# Tuning a nanobody against 8-oxo-dGTP diphosphatase

Our target is 8-oxo-dGTP diphosphatase from Bacillota: MAAVEQAVFTTLCMVSDQAGRILVQERIGTAWDGLAFPGGHVESGESFVESVIREVWEETGYQIKTPSLCGIKQFSMENGGRYVILLFKSDRFEGHLQSSPEGRVFWLKRSRIKEYPLARDLDLMLELFESEDKSEFYYAPDGSCRLL

Our starting binder is a nanobody: EVQLVESGGGLVQPGGSLRLSCAASGFDFEYFYISWVRQAPGKGLEWIGRIIGTYSPLYNPSLKSLVTISRDNSKNTLYLQMNSLRAEDTATYYCAKEKPYDYESEDYIKQLAYWGQGTTVTVSS

Computed backbone of the complex, before any changes:
Amino acid sequence: MAAVEQAVFTTLCMVSDQAGRILVQERIGTAWDGLAFPGGHVESGESFVESVIREVWEETGYQIKTPSLCGIKQFSMENGGRYVILLFKSDRFEGHLQSSPEGRVFWLKRSRIKEYPLARDLDLMLELFESEDKSEFYYAPDGSCRLL
Amino acid sequence: EVQLVESGGGLVQPGGSLRLSCAASGFDFEYFYISWVRQAPGKGLEWIGRIIGTYSPLYNPSLKSLVTISRDNSKNTLYLQMNSLRAEDTATYYCAKEKPYDYESEDYIKQLAYWGQGTTVTVSS
């Protein structure tokens, strides 16, 4: 008999272009703002791929093509369930870039990303986005974490 | 059991440099984020940066030009190198270990649970 557990599924997408740039969003209005990637909660009945395409469009105006799952970040919630972030990347898109009311969206040279404040863990998640041999960012319940 | 002990504070002239140490014990040093945080007199906490394992440190960008975080795993010790100090850098400096992840907050300070006693840096003008 398989165990059943509660989970929250979310997506995050690194969108890149042919010029070594990545698409970032400036988060505003929190105690610790920083650059993040587009993404959000997977809706009931929604496929993970459909979810990431929808979130990128809603937040940036781009219709991404062929997003690729490249990793997973996960941690335990207080209620004992799992919070799962599906990490996608895409280098194909159509449309016109539009910032959201929550913050500016813009292209940034990948090499300059640490010149900006980063949303929590984006620095370590970049290791996953860019790795050939790691696929998980795991927070254990005791607060330890590893790339696996 | 978890212990973090800061040292190396003191009086320094403006433009000077100082290296703080944080000796850690009671947990597996490599697998936890450890942060440096400071508190100027009468002010709130300010997150300086953090480090884990063998990965590069992440810094508060407003302090990045002032500080370098490093570690010595053989001594279970974390360091904060500070350069070109100004009077506004006068503060108590703490190292702190993260508690289990709180997904409801992206506030790096609220994720910290085990704090050292702090070491005081005074930059006289």

The site spans the target's helices and loops from Lys114 to Glu127, its strands and turn from Phe137 to Leu147, and nearby Trp32 and Phe75. Numbering runs sequentially along each chain, without an antibody scheme, and substitutions are always in the binder. Every structure and every effect on binding here is computed, not measured.

## 1. Glu98Arg

For the Glu98Arg mutant, binding is predicted to improve. In CDR3, glutamate pairs with target Arg120. Arginine instead pairs with neighbouring Asp121 and rests against target Tyr139, which may suit this spot better. Meanwhile, binder Tyr33 moves its hydrogen bond from target Asp121 to Asp123. This becomes our working design.

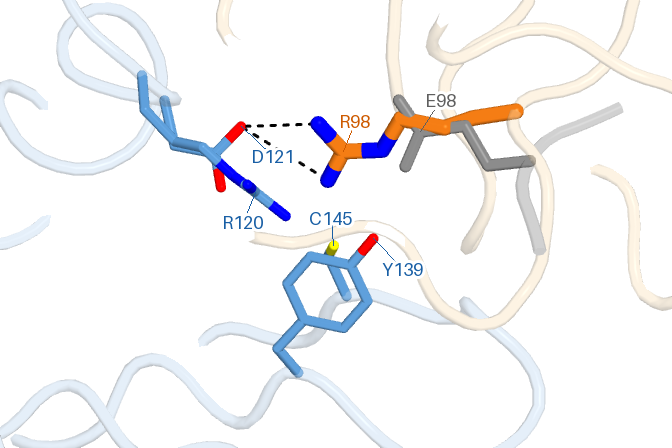
Glu98Arg, with the old side chain gray, the new one orange, and target Arg120, Asp121 and Tyr139 blue. These views use one predicted model apiece and draw its polar contacts as dashes; the discussion ignores those that don't recur across predictions.

## 2. Arg98Tyr and Tyr103Trp

Given Arg98Tyr and Tyr103Trp, predicted binding drops. Tyr98 gives up the salt bridge to target Asp121 and finds no lasting partner. Trp103, also in CDR3, lies against target Phe75 and Tyr83 but loses a backbone hydrogen bond to Arg120. Either loss could matter, and we keep neither substitution.

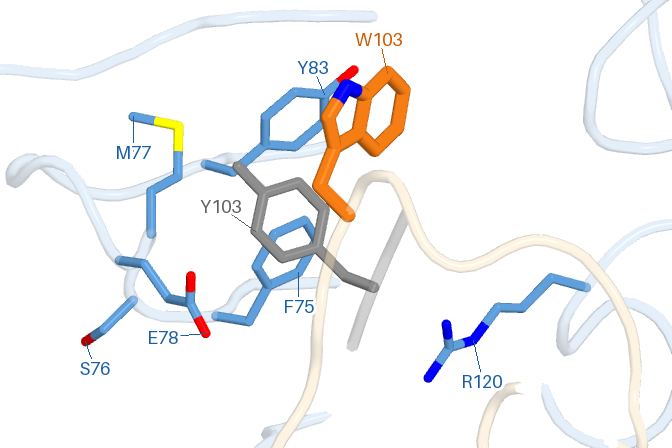
Tyr103Trp beside target Phe75, Tyr83 and Arg120.

## 3. Leu58Arg and Arg98Trp

If we give the binder Leu58Arg and Arg98Trp, it is expected to bind far worse. In CDR2, Arg58 adds a salt bridge to target Asp123 and a hydrogen bond to the Leu118 backbone. But target Asp121 loses its salt bridges with binder positions 98 and 50, which may outweigh those gains.

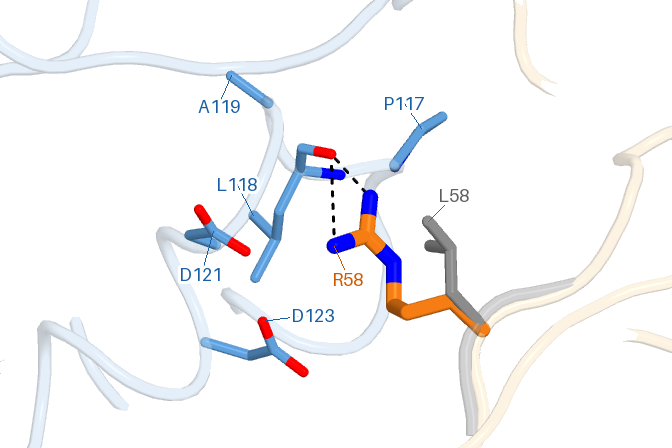
Leu58Arg near target Leu118 and Asp123, with the old binder laid onto the new pose.

## 4. Tyr33Arg, Tyr55Glu and Tyr101Asn

For the Tyr33Arg, Tyr55Glu and Tyr101Asn mutant, modelled binding deteriorates sharply. In the working design, binder Tyr33 and Tyr55 both cover target Leu124, while Tyr101 only grazes the target. Charges plausibly suit that greasy patch poorly, but the mutant cannot be placed reliably, so its contacts are unknown.

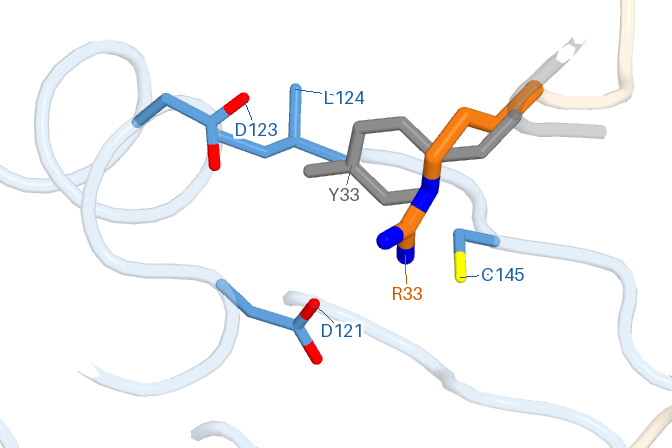
Tyr33Arg laid onto the earlier design's pose, near target Asp123, Leu124 and Cys145.

## 5. Ser56Ile, Leu58Val and Tyr103Phe

Given Ser56Ile, Leu58Val and Tyr103Phe, computed binding drops steeply. Binder positions 56 and 103 lose backbone hydrogen bonds to target Lys114 and Arg120, respectively, and the shorter Val58 no longer reaches target Leu118. We cannot separate these costs.

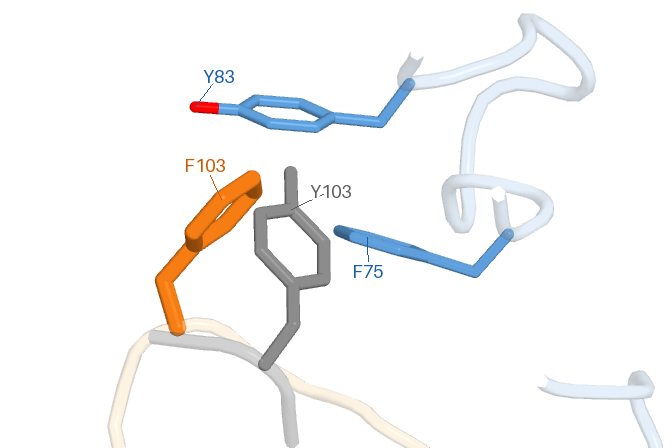
Tyr103Phe near target Phe75 and Tyr83, with the old binder laid onto the new pose.

## 6. Leu58Tyr, Asp107Ser and Tyr108Glu

With Leu58Tyr, Asp107Ser and Tyr108Glu, the binder is predicted to bind better. Tyr58 keeps leucine's packing against target Leu118 and Asp123 and adds hydrogen bonds to the backbone of Tyr116 and Leu118. In CDR3, position 108 gives up its own bond to that Leu118 backbone, and both Ser107 and Glu108 merely brush target Trp32. Tyr58 is a tempting explanation, but it is not tested alone. We carry all three forward.

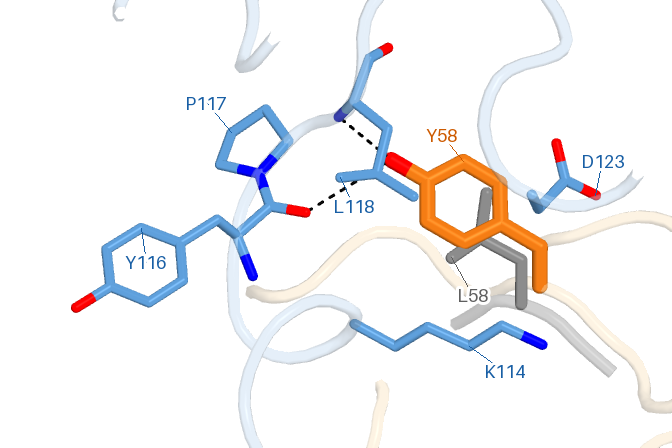
Leu58Tyr beside target Tyr116, Leu118 and Asp123.

## 7. Phe32Leu

For the Phe32Leu mutant, predicted binding deteriorates badly. Phe32, in CDR1, lies across the target's turn at Asp142, Gly143 and Ser144. With leucine, no trustworthy pose emerges. Glycine leaves the backbone exposed, and a flat ring probably covers it better than a branched side chain can.

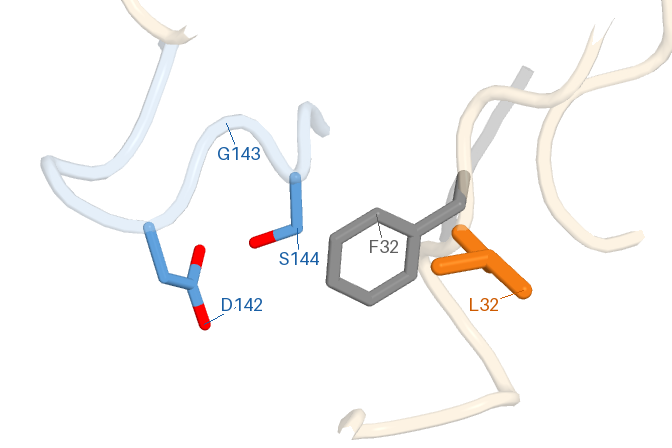
Phe32Leu beside target Asp142, Gly143 and Ser144.

## 8. Gln111Tyr

Given Gln111Tyr, modelled binding falls. This CDR3 glutamine hardly reaches the target, whereas tyrosine contacts target Trp32 and hydrogen-bonds to Arg120. However, binder Lys99 loses its backbone hydrogen bond to target Tyr139, so accommodating the ring may disturb the loop.

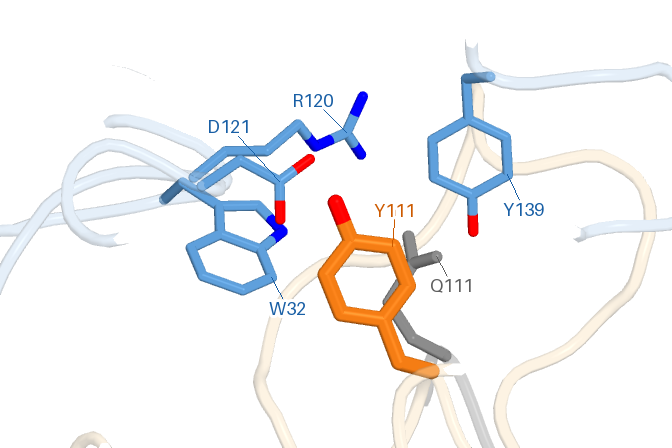
Gln111Tyr near target Trp32, Arg120 and Tyr139.

## 9. Ser105Val

If we introduce Ser105Val, the binder is expected to bind about the same. Both residues make a backbone hydrogen bond from CDR3 to target Arg120, so the serine hydroxyl seems dispensable. The working design keeps serine.

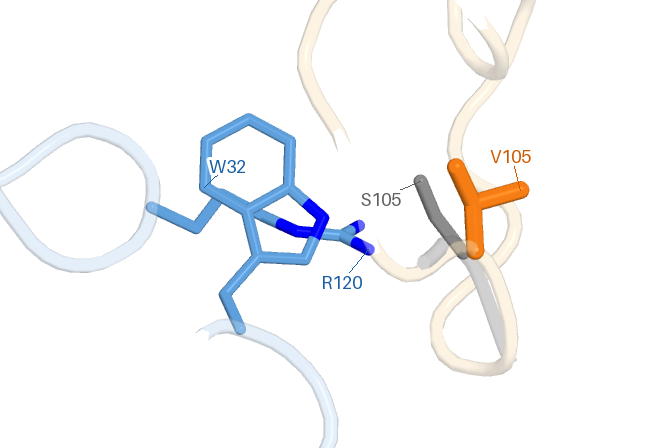
Ser105Val near target Trp32 and Arg120.

## 10. Tyr55Phe, Arg98Tyr and Pro100His

For the Tyr55Phe, Arg98Tyr and Pro100His mutant, computed binding deteriorates greatly. Phe55 preserves CDR2's contacts with target Leu124, Glu127 and Leu147, so suspicion falls on CDR3. There, Tyr98 loses the salt bridge to target Asp121, His100 only skims the turn where proline nestles, and Lys99 loses its bond to target Tyr139.

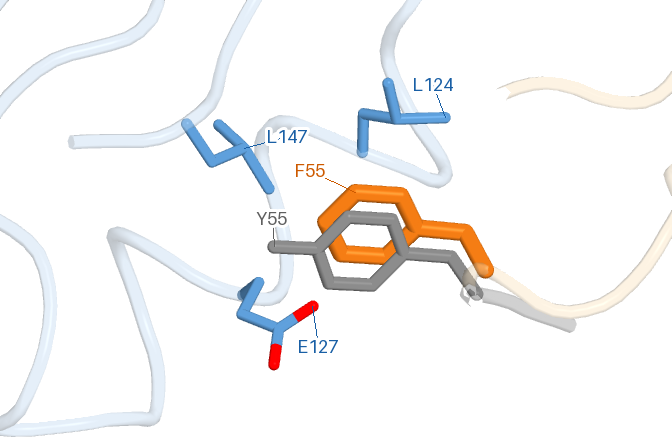
Tyr55Phe beside target Leu124, Glu127 and Leu147.

## 11. Tyr101Arg

Given Tyr101Arg, predicted binding drops. This CDR3 tyrosine sits against target Phe75, Arg120 and Tyr139 and hydrogen-bonds to Arg120. Arginine keeps those neighbours but loses the bond and brings like charges together, a likely penalty. Binder Tyr58 also loses its bond to target Tyr116.

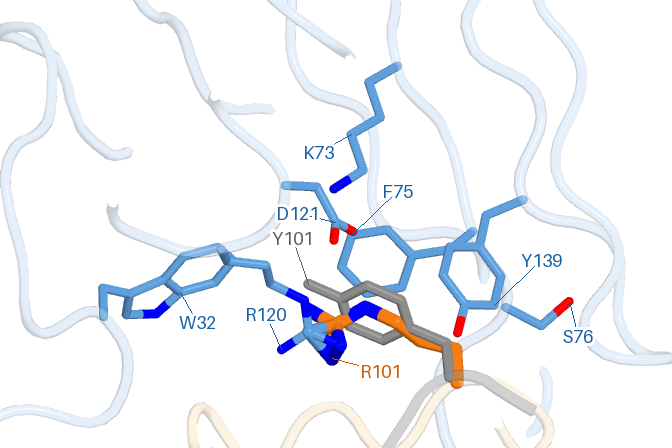
Tyr101Arg among target Phe75, Arg120 and Tyr139.

## 12. Tyr31Met and Ser105Tyr

With Tyr31Met and Ser105Tyr, the binder is expected to bind far worse. In CDR1, Met31 retains the backbone pairing with target Cys145 and the packing against Arg146. Tyr105 loses its backbone hydrogen bond to target Arg120, which now lies near the like charge of binder Arg98. Since valine is tolerated at 105, tyrosine may be too bulky, though Met31 could share the blame.

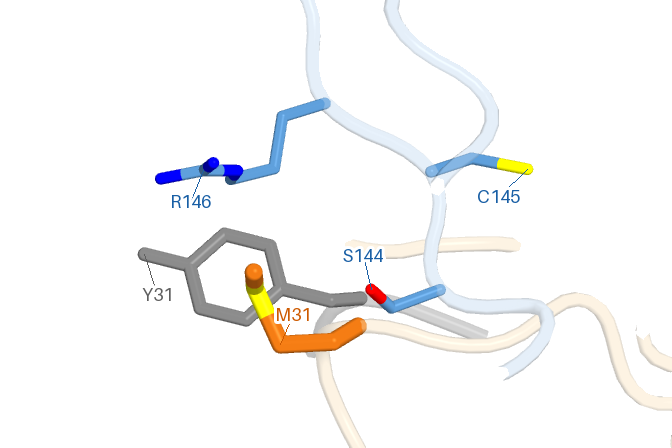
Tyr31Met beside target Ser144, Cys145 and Arg146.

## 13. Arg98Glu, Ser105Ile and Ser107Asp

For the Arg98Glu, Ser105Ile and Ser107Asp mutant, binding is predicted to weaken. Position 98 switches back from target Asp121 to Arg120, while Asp107 remains peripheral. Binder positions 102 and 105 lose backbone hydrogen bonds to target Arg120, and position 99 loses its bond to target Tyr139, suggesting a less well seated CDR3.

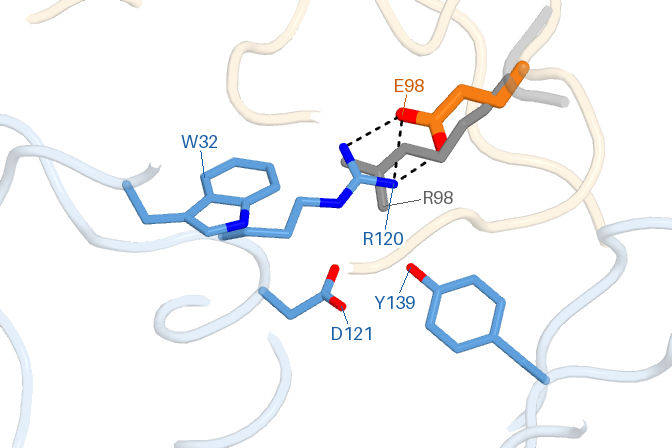
Arg98Glu near target Arg120, Asp121 and Tyr139.

## 14. Asp102Lys and Ser105Asn

Given Asp102Lys and Ser105Asn, modelled binding declines. Both positions lose their backbone hydrogen bonds to target Arg120, and binder Tyr103 leaves target Phe75. Extra positive charge near that arginine may unsettle the loop, although the lysine is not tested alone.

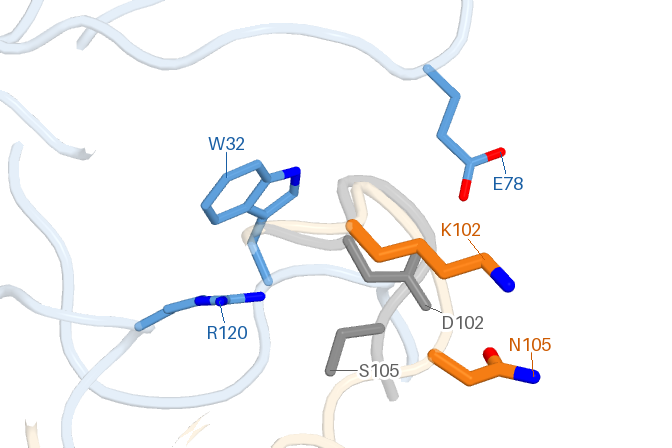
Asp102Lys and Ser105Asn near target Trp32, Glu78 and Arg120.

## 15. Tyr33Phe and Gln111Met

If we give the binder Tyr33Phe and Gln111Met, it is predicted to bind better. In CDR1, Phe33 stays against target Leu124 and Cys145 but no longer contacts Asp121. Met111 settles against target Trp32, where glutamine made little contact. Both match nonpolar side chains to nonpolar surfaces, so either may help. We keep both.

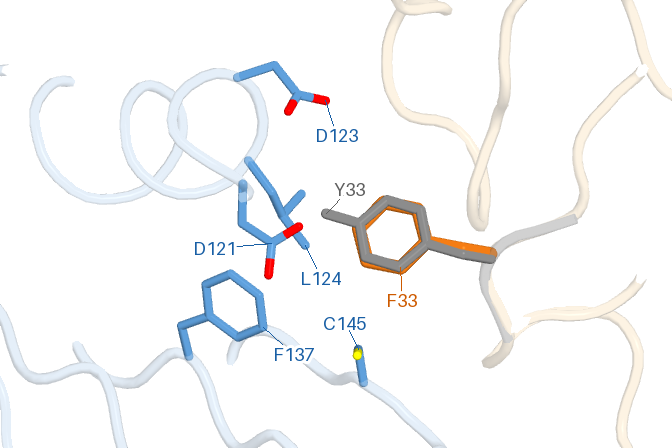
Tyr33Phe near target Asp121, Leu124 and Cys145.

## What this target wants

Our best design carries Tyr33Phe, Leu58Tyr, Glu98Arg, Asp107Ser, Tyr108Glu and Gln111Met. Its interface is modelled with confidence, and its predicted binding is far better than at the start.

Here is its sequence: EVQLVESGGGLVQPGGSLRLSCAASGFDFEYFFISWVRQAPGKGLEWIGRIIGTYSPYYNPSLKSLVTISRDNSKNTLYLQMNSLRAEDTATYYCAKRKPYDYESESEIKMLAYWGQGTTVTVSS

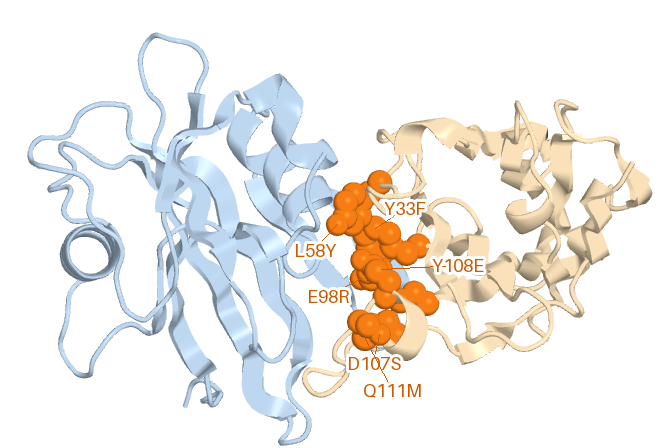
The final complex, with the target pale blue, the binder pale orange, and side chains that differ from the start as orange spheres.

The predictions favor arginine at binder position 98, joining binder Arg50 at target Asp121. Around that pairing they favor aromatic binder residues: Phe32 over the target's Gly143 turn, Phe33 and Tyr55 on its Leu124 patch, Tyr58 at its Leu118 backbone, and Tyr101 against its Phe75 and Arg120. They also favor a CDR3 that keeps its backbone hydrogen bonds, with a small residue at 105 and perhaps methionine at 111 against target Trp32.

They disfavor leucine at binder position 32, arginine at 101 and tyrosine at 111. Less certainly, since these substitutions come in groups, they argue against bulky rings at 98 or 105 and against charges facing the target's Leu124 patch.